# Fitting a helical minibinder to an SGNH esterase

How do you grip a surface where aromatic rings, acidic side chains and exposed backbone lie side by side, much of it on loops? A binder has to cover the greasy parts without leaving polar groups cut off from both water and a partner. That is the problem posed by our target, an SGNH hydrolase-type esterase domain-containing protein from Lactococcus.

Here is the target: MKEMPKMKITIFGDSITNGFGMDEGGSSNIIARLIEKNEPKLKVVLHGINGDDTYGGLLRLKYVLEEEADLNFIFFGANDASPYHLIRPAEFRENLLKMISQLGVERTVLITPPFYNDDEPTHYSKLSEVELFREVILNLGKEKSLKVIDIFQIMKSSENPKNLLRADGLHFTSRAYELLVREILSVIKNP

And here is our starting minibinder, 64 residues long: GLTILERHQKRLAHKAEEKPKFDQKIADQEKKVADSEKGSAEWKRNLKILNLLKKMHYAIFADL

In silico complex, binder last:
């Protein structure tokens, strides 16, 4: 007889959801590992694809729906804000609304795109653009009475925000994942 | 209006157009590494940037 978790959550997103850049010890599942260490009865299912945006997310939303999770954390925006993706804030808003409509307001938590280090040499993105996409999520949270994790602000308020990011200015250090997981656990414990 | 699939495909097409430009960034950085004295501070900085570009290349273009 198998012991079953009492609560199931998904994290739906991109390479940050996948733990990209965490090369040591199962970095691809770091979010799930950190959550399950703190709350062993939680089942965490990660639905991340490297480089993905909300259009790509919509094409695979059905697999998130099939999980029938108690709570779904939507964590997109870091790539949507990049000029490589050609997505305007209004499109990002529209795509998120489609996800929220299908998942249900009561089962959805939005996570803002994270702080971005403009000093990185690849120029993959731009902090001012990330801020516009963050505002989309903050406004949706107010309009739809959704819970929002403003990970952008949490990282920006840290003593050394740039040290939370790897050399590409985008992907997380282990400390940044600890901050994110703390916020996810706070939402789960305070519904 | 374009369907969700058509918009996704349009963005993948844009990435494909940008890939040669990024490949050139990598080639230019490879030259900087080659032109710097091995083991110098400049060489170490150039190599760090090159490795970063290669990691980002994978992250950006993996869905093509």
């Amino acid at each position: 007889m198998k012991e079953m978790p009492k609560m199931k959550i998904t994290i739906f997103g991109d390479s940050i959801t996948n733990g990209f850049g965490m090369d040591e010890g199962g970095s691809s599942n770091i979010i799930a590992r950190l959550i399950e260490k703190n709350e062993p009865k939680l089942k965490v299912v990660l639905h991340g694809i490297n480089g993905d945006d909300t259009y790509g997310g919509l094409l695979r939303l059905k697999y998130v729906l099939e999980e029938e999770a108690d709570l779904n954390f939507i964590f997109f925006g870091a790539n949507d804000a990049s000029p490589y993706h050609l997505i305007r804030p209004a499109e990002f808003r529209e795509n998120l609304l489609k996800m929220i409509s299908q998942l249900g307001v009561e089962r959805t938590v939005l996570i803002t795109p994270p702080f971005y280090n403009d000093d990185e040499p690849t120029h993959y993105s731009k902090l001012s653009e990330v801020e516009l996409f963050r505002e989309v999520i903050l406004n949706l949270g107010k309009e739809k009475s959704l819970k929002v994790i403003d990970i952008f602000q949490i990282m920006k308020s840290s003593e050394n925000p740039k040290n939370l990011l790897r050399a590409d200015g985008l992907h997380f250090t282990s400390r940044a994942y600890e901050l994110l997981v703390r916020e996810i656990l706070s939402v789960i414990k305070n519904p | 209006g374009l369907t969700i699939l058509e918009r996704h495909q349009k963005r993948l097409a844009h990435k494909a157009e940008e890939k040669p430009k990024f490949d050139q960034k990598i080639a230019d950085q490879e030259k900087k590494v080659a032109d710097s004295e091995k083991g110098s501070a400049e060489w170490k900085r150039n190599l760090k940037i090159l490795n970063l570009l290669k990691k980002m290349h994978y992250a950006i273009f993996a869905d093509l």

All structures and outcomes here come from computation, and none from experiment. Each round compares one edit with the parent sequence, meaning the best design so far.

## Round 1: K15I

Per the model, K15I probably impairs recognition of the target. It trades a flexible cation in the binder's first helix for a branched hydrocarbon. Neither version is placed reliably on the target, so we cannot point to a lost contact.

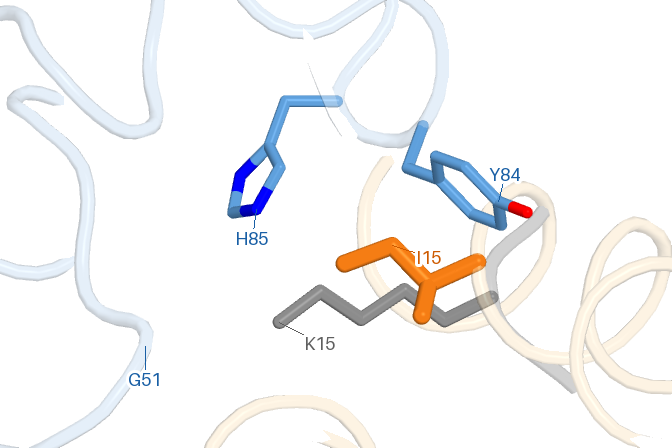
K15I near target G51, Y84 and H85, with the old side chain gray, the new one orange and target residues blue. In every panel, a dashed line is a polar contact in that particular model; only those that persist from model to model count as bonds in the text.

## Round 2: Y58F

With Y58F, predicted binding comes out about equal to that of the parent sequence. The ring on the second helix loses its hydroxyl, but the docking stays uncertain either way. We keep tyrosine.

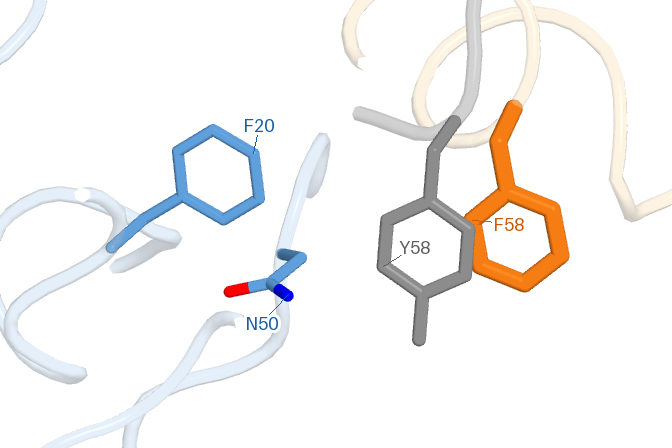
Y58F beside target F20 and N50.

## Round 3: D63L

D63L: no change in predicted binding. The leucine, in the binder's tail, grazes target N50 and D52, while the aspartate version has no dependable placement to compare. The edit is not kept.

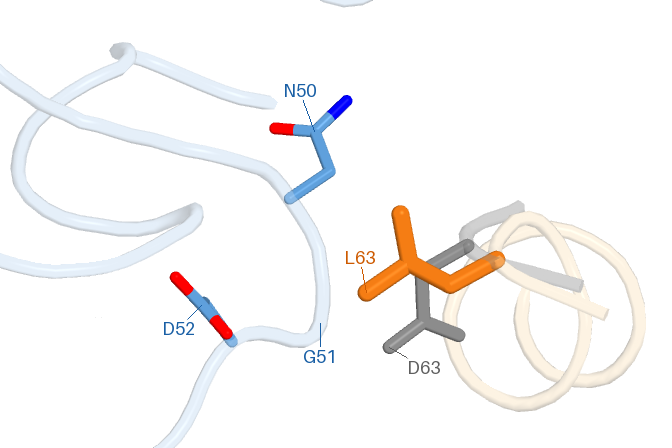
D63L with target N50, G51 and D52.

## Round 4: L5T

In the event of L5T, modelled affinity will probably stay put. A smaller, more polar residue early in the first helix leaves the binding geometry unresolved, and we remain with the starting design.

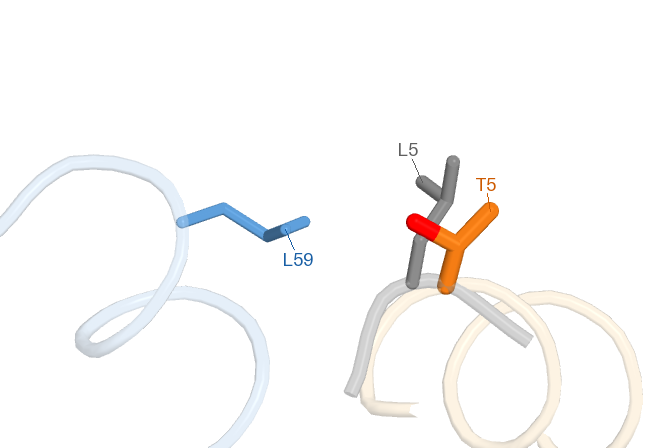
L5T next to target L59.

## Round 5: L52I

Per the model, L52I probably enhances recognition. Where there was no trustworthy placement, isoleucine on the second helix now rests against target A167 and D168. The two side chains are isomers, so shape is the likely cause: branching nearer the backbone may suit this loop. We carry L52I forward.

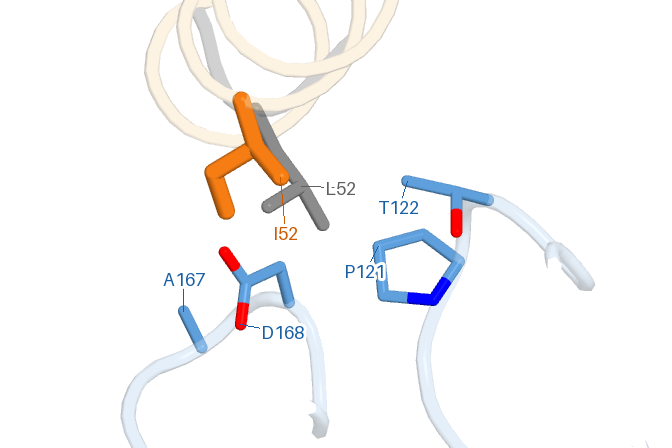
L52I among target P121, T122, A167 and D168.

## Round 6: A59R

With A59R, computed binding comes out weaker than for the parent sequence. The alanine, on the second helix, just brushes target N50 and G51; with arginine, the binder has no clear placement. There may be too little room for a long, charged chain.

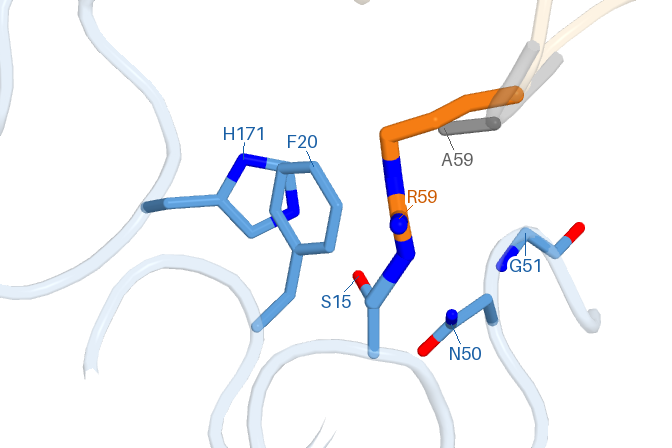
A59R with target F20, N50, G51 and H171.

## Round 7: F61I

F61I: a far worse binder, by prediction. Phenylalanine at the end of the second helix lies against target Y84, and with isoleucine the docking becomes uncertain. Being hydrophobic is apparently not enough; the flat ring probably matters.

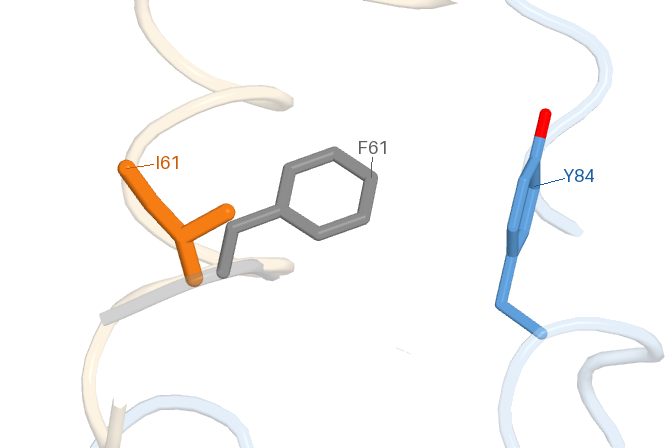
F61I beside target Y84.

## Round 8: H14I

In the event of H14I, affinity is expected to fall sharply. This first-helix histidine hydrogen-bonds to the backbone of target P83 and leans on Y84 and L86. The isoleucine variant finds no reliable placement, plausibly because it offers neither the bond nor the ring.

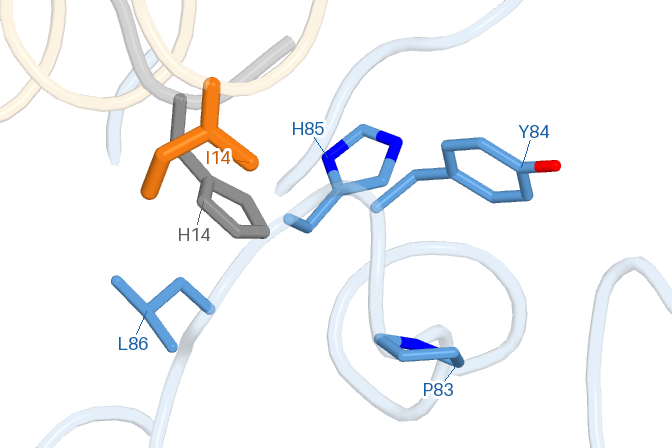
H14I with target P83, Y84, H85 and L86.

## Round 9: E18H

Per the model, E18H probably impairs recognition. Both residues meet target Y84 from the first helix. Elsewhere, binder M56 gains contact with target L170, while binder I60 loses target Y84, an exchange that may be unfavorable.

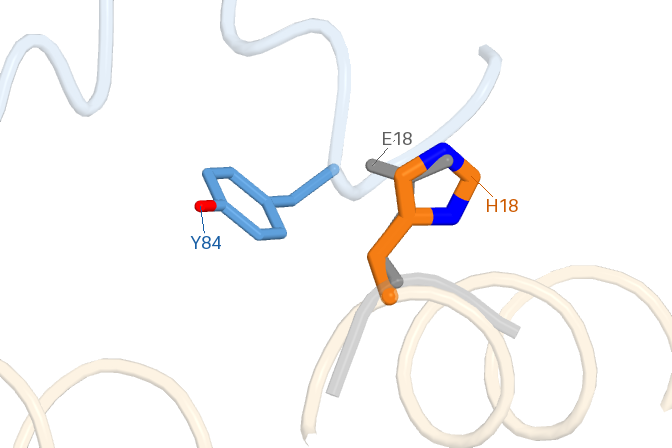
E18H next to target Y84.

## Round 10: I49L

With I49L, predicted binding comes out weaker. Either isomer sits against target P121 from the second helix, so the contacts do not explain the difference.

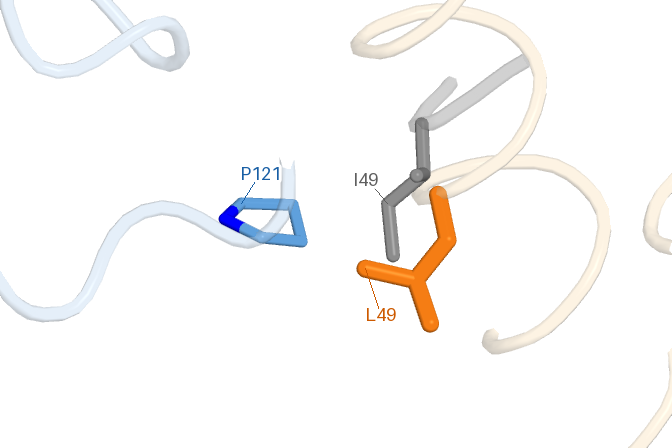
I49L beside target P121.

## Round 11: F22Q

F22Q: a worse binder in the model. The first-helix phenylalanine only skims target Y84 and T122, whereas glutamine presses on Y84 and hydrogen-bonds to it. But binder K25 loses its hydrogen bond to the backbone of target T122, which may outweigh the local gain.

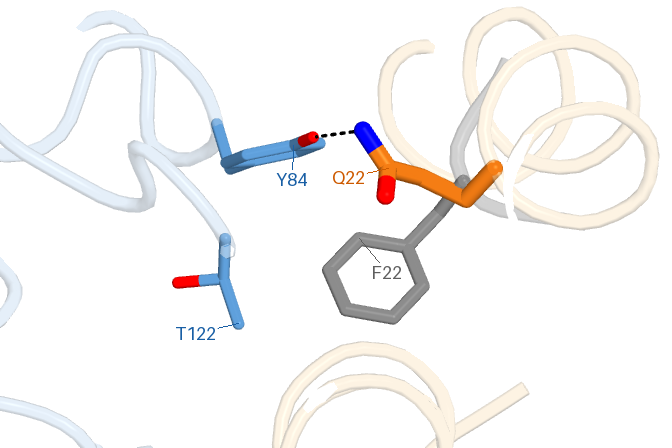
F22Q with target Y84 and T122.

## Round 12: L53H

Given L53H, predicted affinity will probably hold steady. Leucine on the second helix contacts target T122, and histidine contacts neighboring P121 instead. That looks like an even trade, and leucine stays.

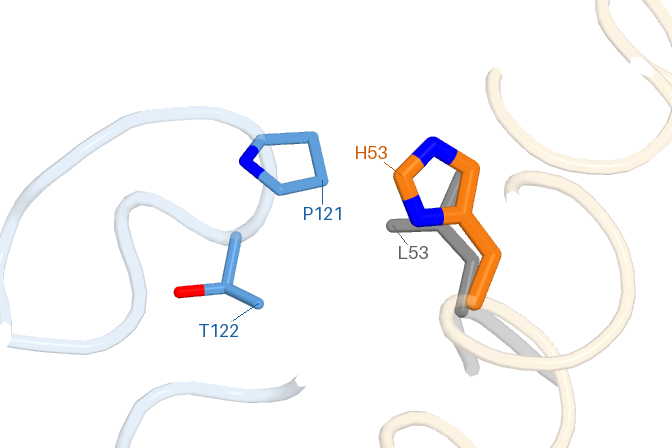
L53H near target P121 and T122.

## Round 13: I49F

Per the model, I49F probably weakens recognition. The ring meets target P121 just as isoleucine does, so again the contacts give no reason. Since leucine also falls short, isoleucine's particular shape may be preferred.

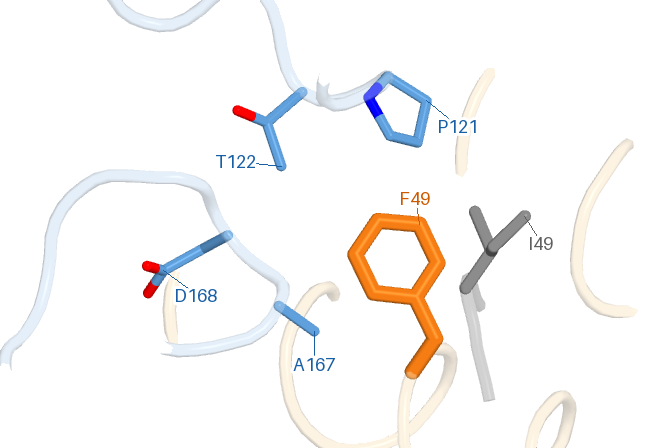
I49F among target P121, T122, A167 and D168.

## Round 14: F22Y

With F22Y, computed binding comes out far stronger than for the parent sequence. Tyrosine skims target Y84 and T122 as lightly as phenylalanine does, but on the other helix, binder M56 gains target L170 and H171.

The benefit may therefore be indirect, through how the binder sits. Unlike glutamine, tyrosine adds polarity while preserving both the ring and the hydrogen bond from binder K25. F22Y joins L52I in the parent sequence.

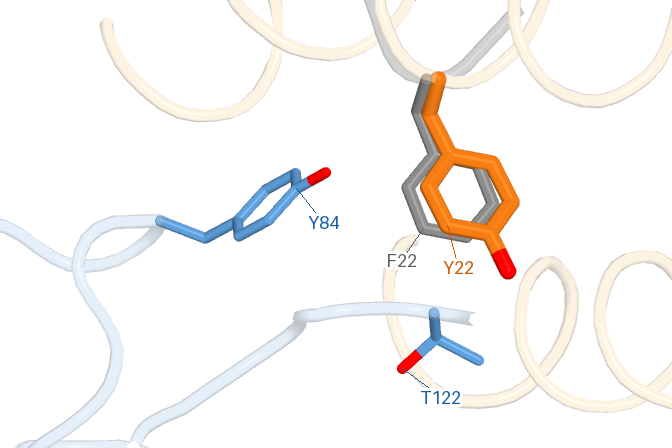
F22Y beside target Y84 and T122.

## Round 15: A59D

A59D: a much worse binder, as modelled. In the current parent sequence, alanine lies against target F20, and aspartate does too. Holding a carboxylate against that ring probably costs hydration. Together with A59R, this suggests a place for something small and uncharged.

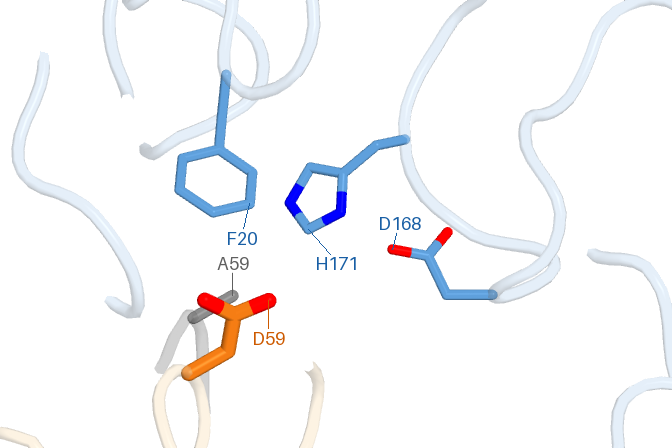
A59D with target F20, D168 and H171.

## Round 16: F61Y

In the event of F61Y, predicted affinity will probably drop steeply. Phenylalanine sits firmly on target Y84, while tyrosine hardly reaches it. The same added hydroxyl that helps at binder position 22 may push the ring out of place here.

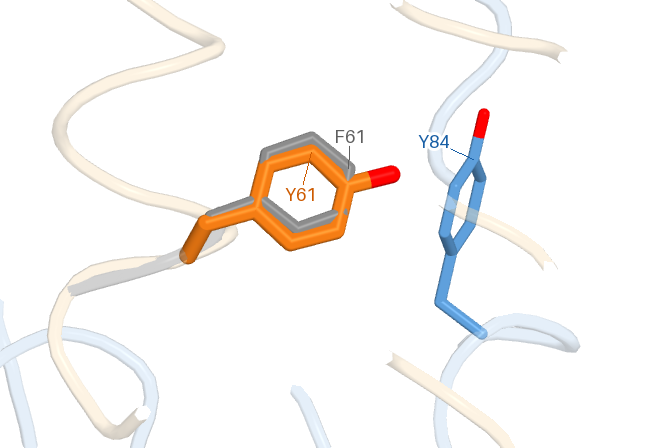
F61Y next to target Y84.

## Round 17: D63Q

Per the model, D63Q probably enhances recognition. The binder's aspartate sits close to target D52, negative against negative. Glutamine removes that charge, hydrogen-bonds to D52 and nestles against target I49 and D52. Far along the chain, binder H8 also gains target Y55.

Leucine removed the charge too, without benefit, so the hydrogen bond may matter, although that round used a different parent sequence. We carry D63Q forward.

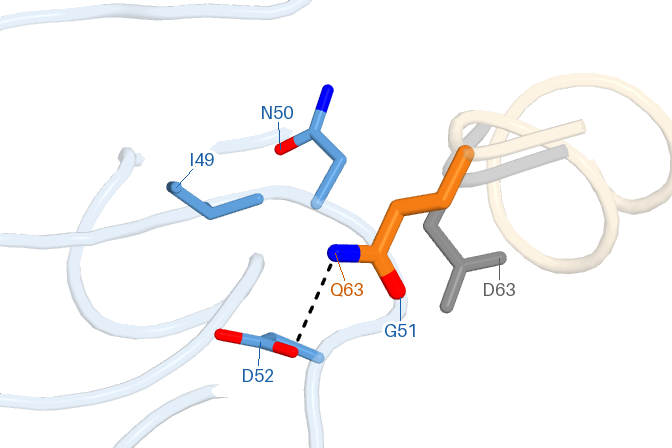
D63Q with target I49, N50, G51 and D52.

## Round 18: K55T

With K55T, modelled binding comes out about level with the parent sequence. Both residues touch target F20 from the second helix, suggesting that this contact needs neither lysine's length nor its charge. Lysine stays.

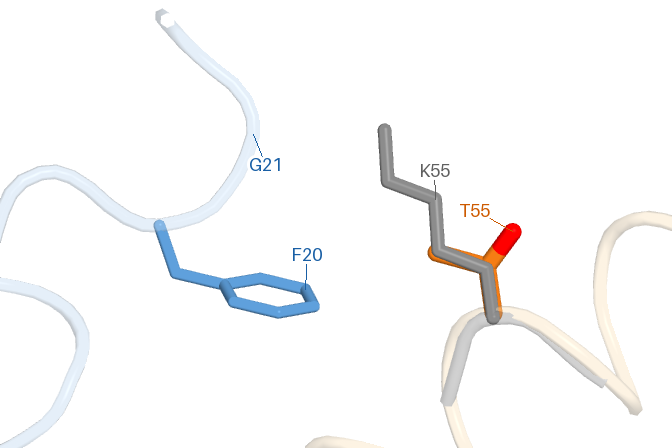
K55T near target F20 and G21.

## L52I/F22Y/D63Q and what the target wants

The best design overall carries L52I/F22Y/D63Q. It is predicted to bind far better than the start, with a confidently modelled interface.

Its sequence is: GLTILERHQKRLAHKAEEKPKYDQKIADQEKKVADSEKGSAEWKRNLKILNILKKMHYAIFAQL

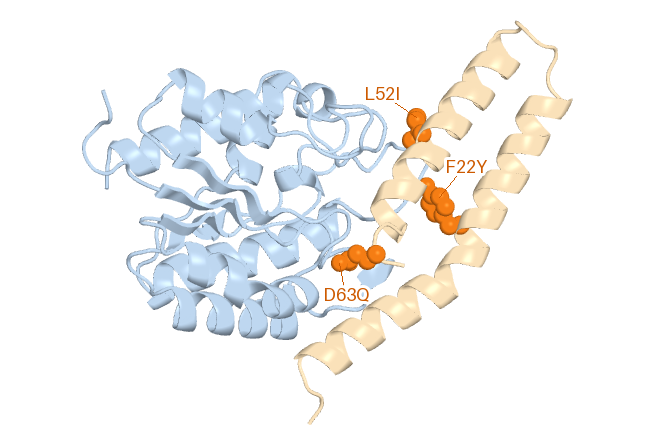
The whole final complex, with the target pale blue, the binder pale orange and side chains that differ from the start as orange spheres.

So what do the predictions favor? Around target Y84, they favor binder H14 with its bond to the target backbone, E18, and an unsubstituted ring at F61. Against the target loops bearing P121 and D168, they favor isoleucine at binder positions 49 and 52. Position 22 does best with tyrosine, perhaps by seating binder M56. Position 59 suits a small nonpolar residue facing target F20, and position 63 a neutral hydrogen-bond partner for target D52.

The first helix supplies further polar anchors in the final model. Binder K15 hydrogen-bonds to target H85 and the backbone of G51, which may explain the K15I result. Binder R11, never varied, forms a salt bridge with target E91.

Binder positions 5, 53, 55 and 58 each tolerate the one substitution tried, though 5 and 58 were tested without a settled docking. The predictions argue against charge at 59, an acid at 63, and isoleucine in place of the polar anchors at 14 and 15. They also favor caution with edits that look conservative, since moving one methyl at 49 or adding one hydroxyl at 61 is enough to weaken computed binding.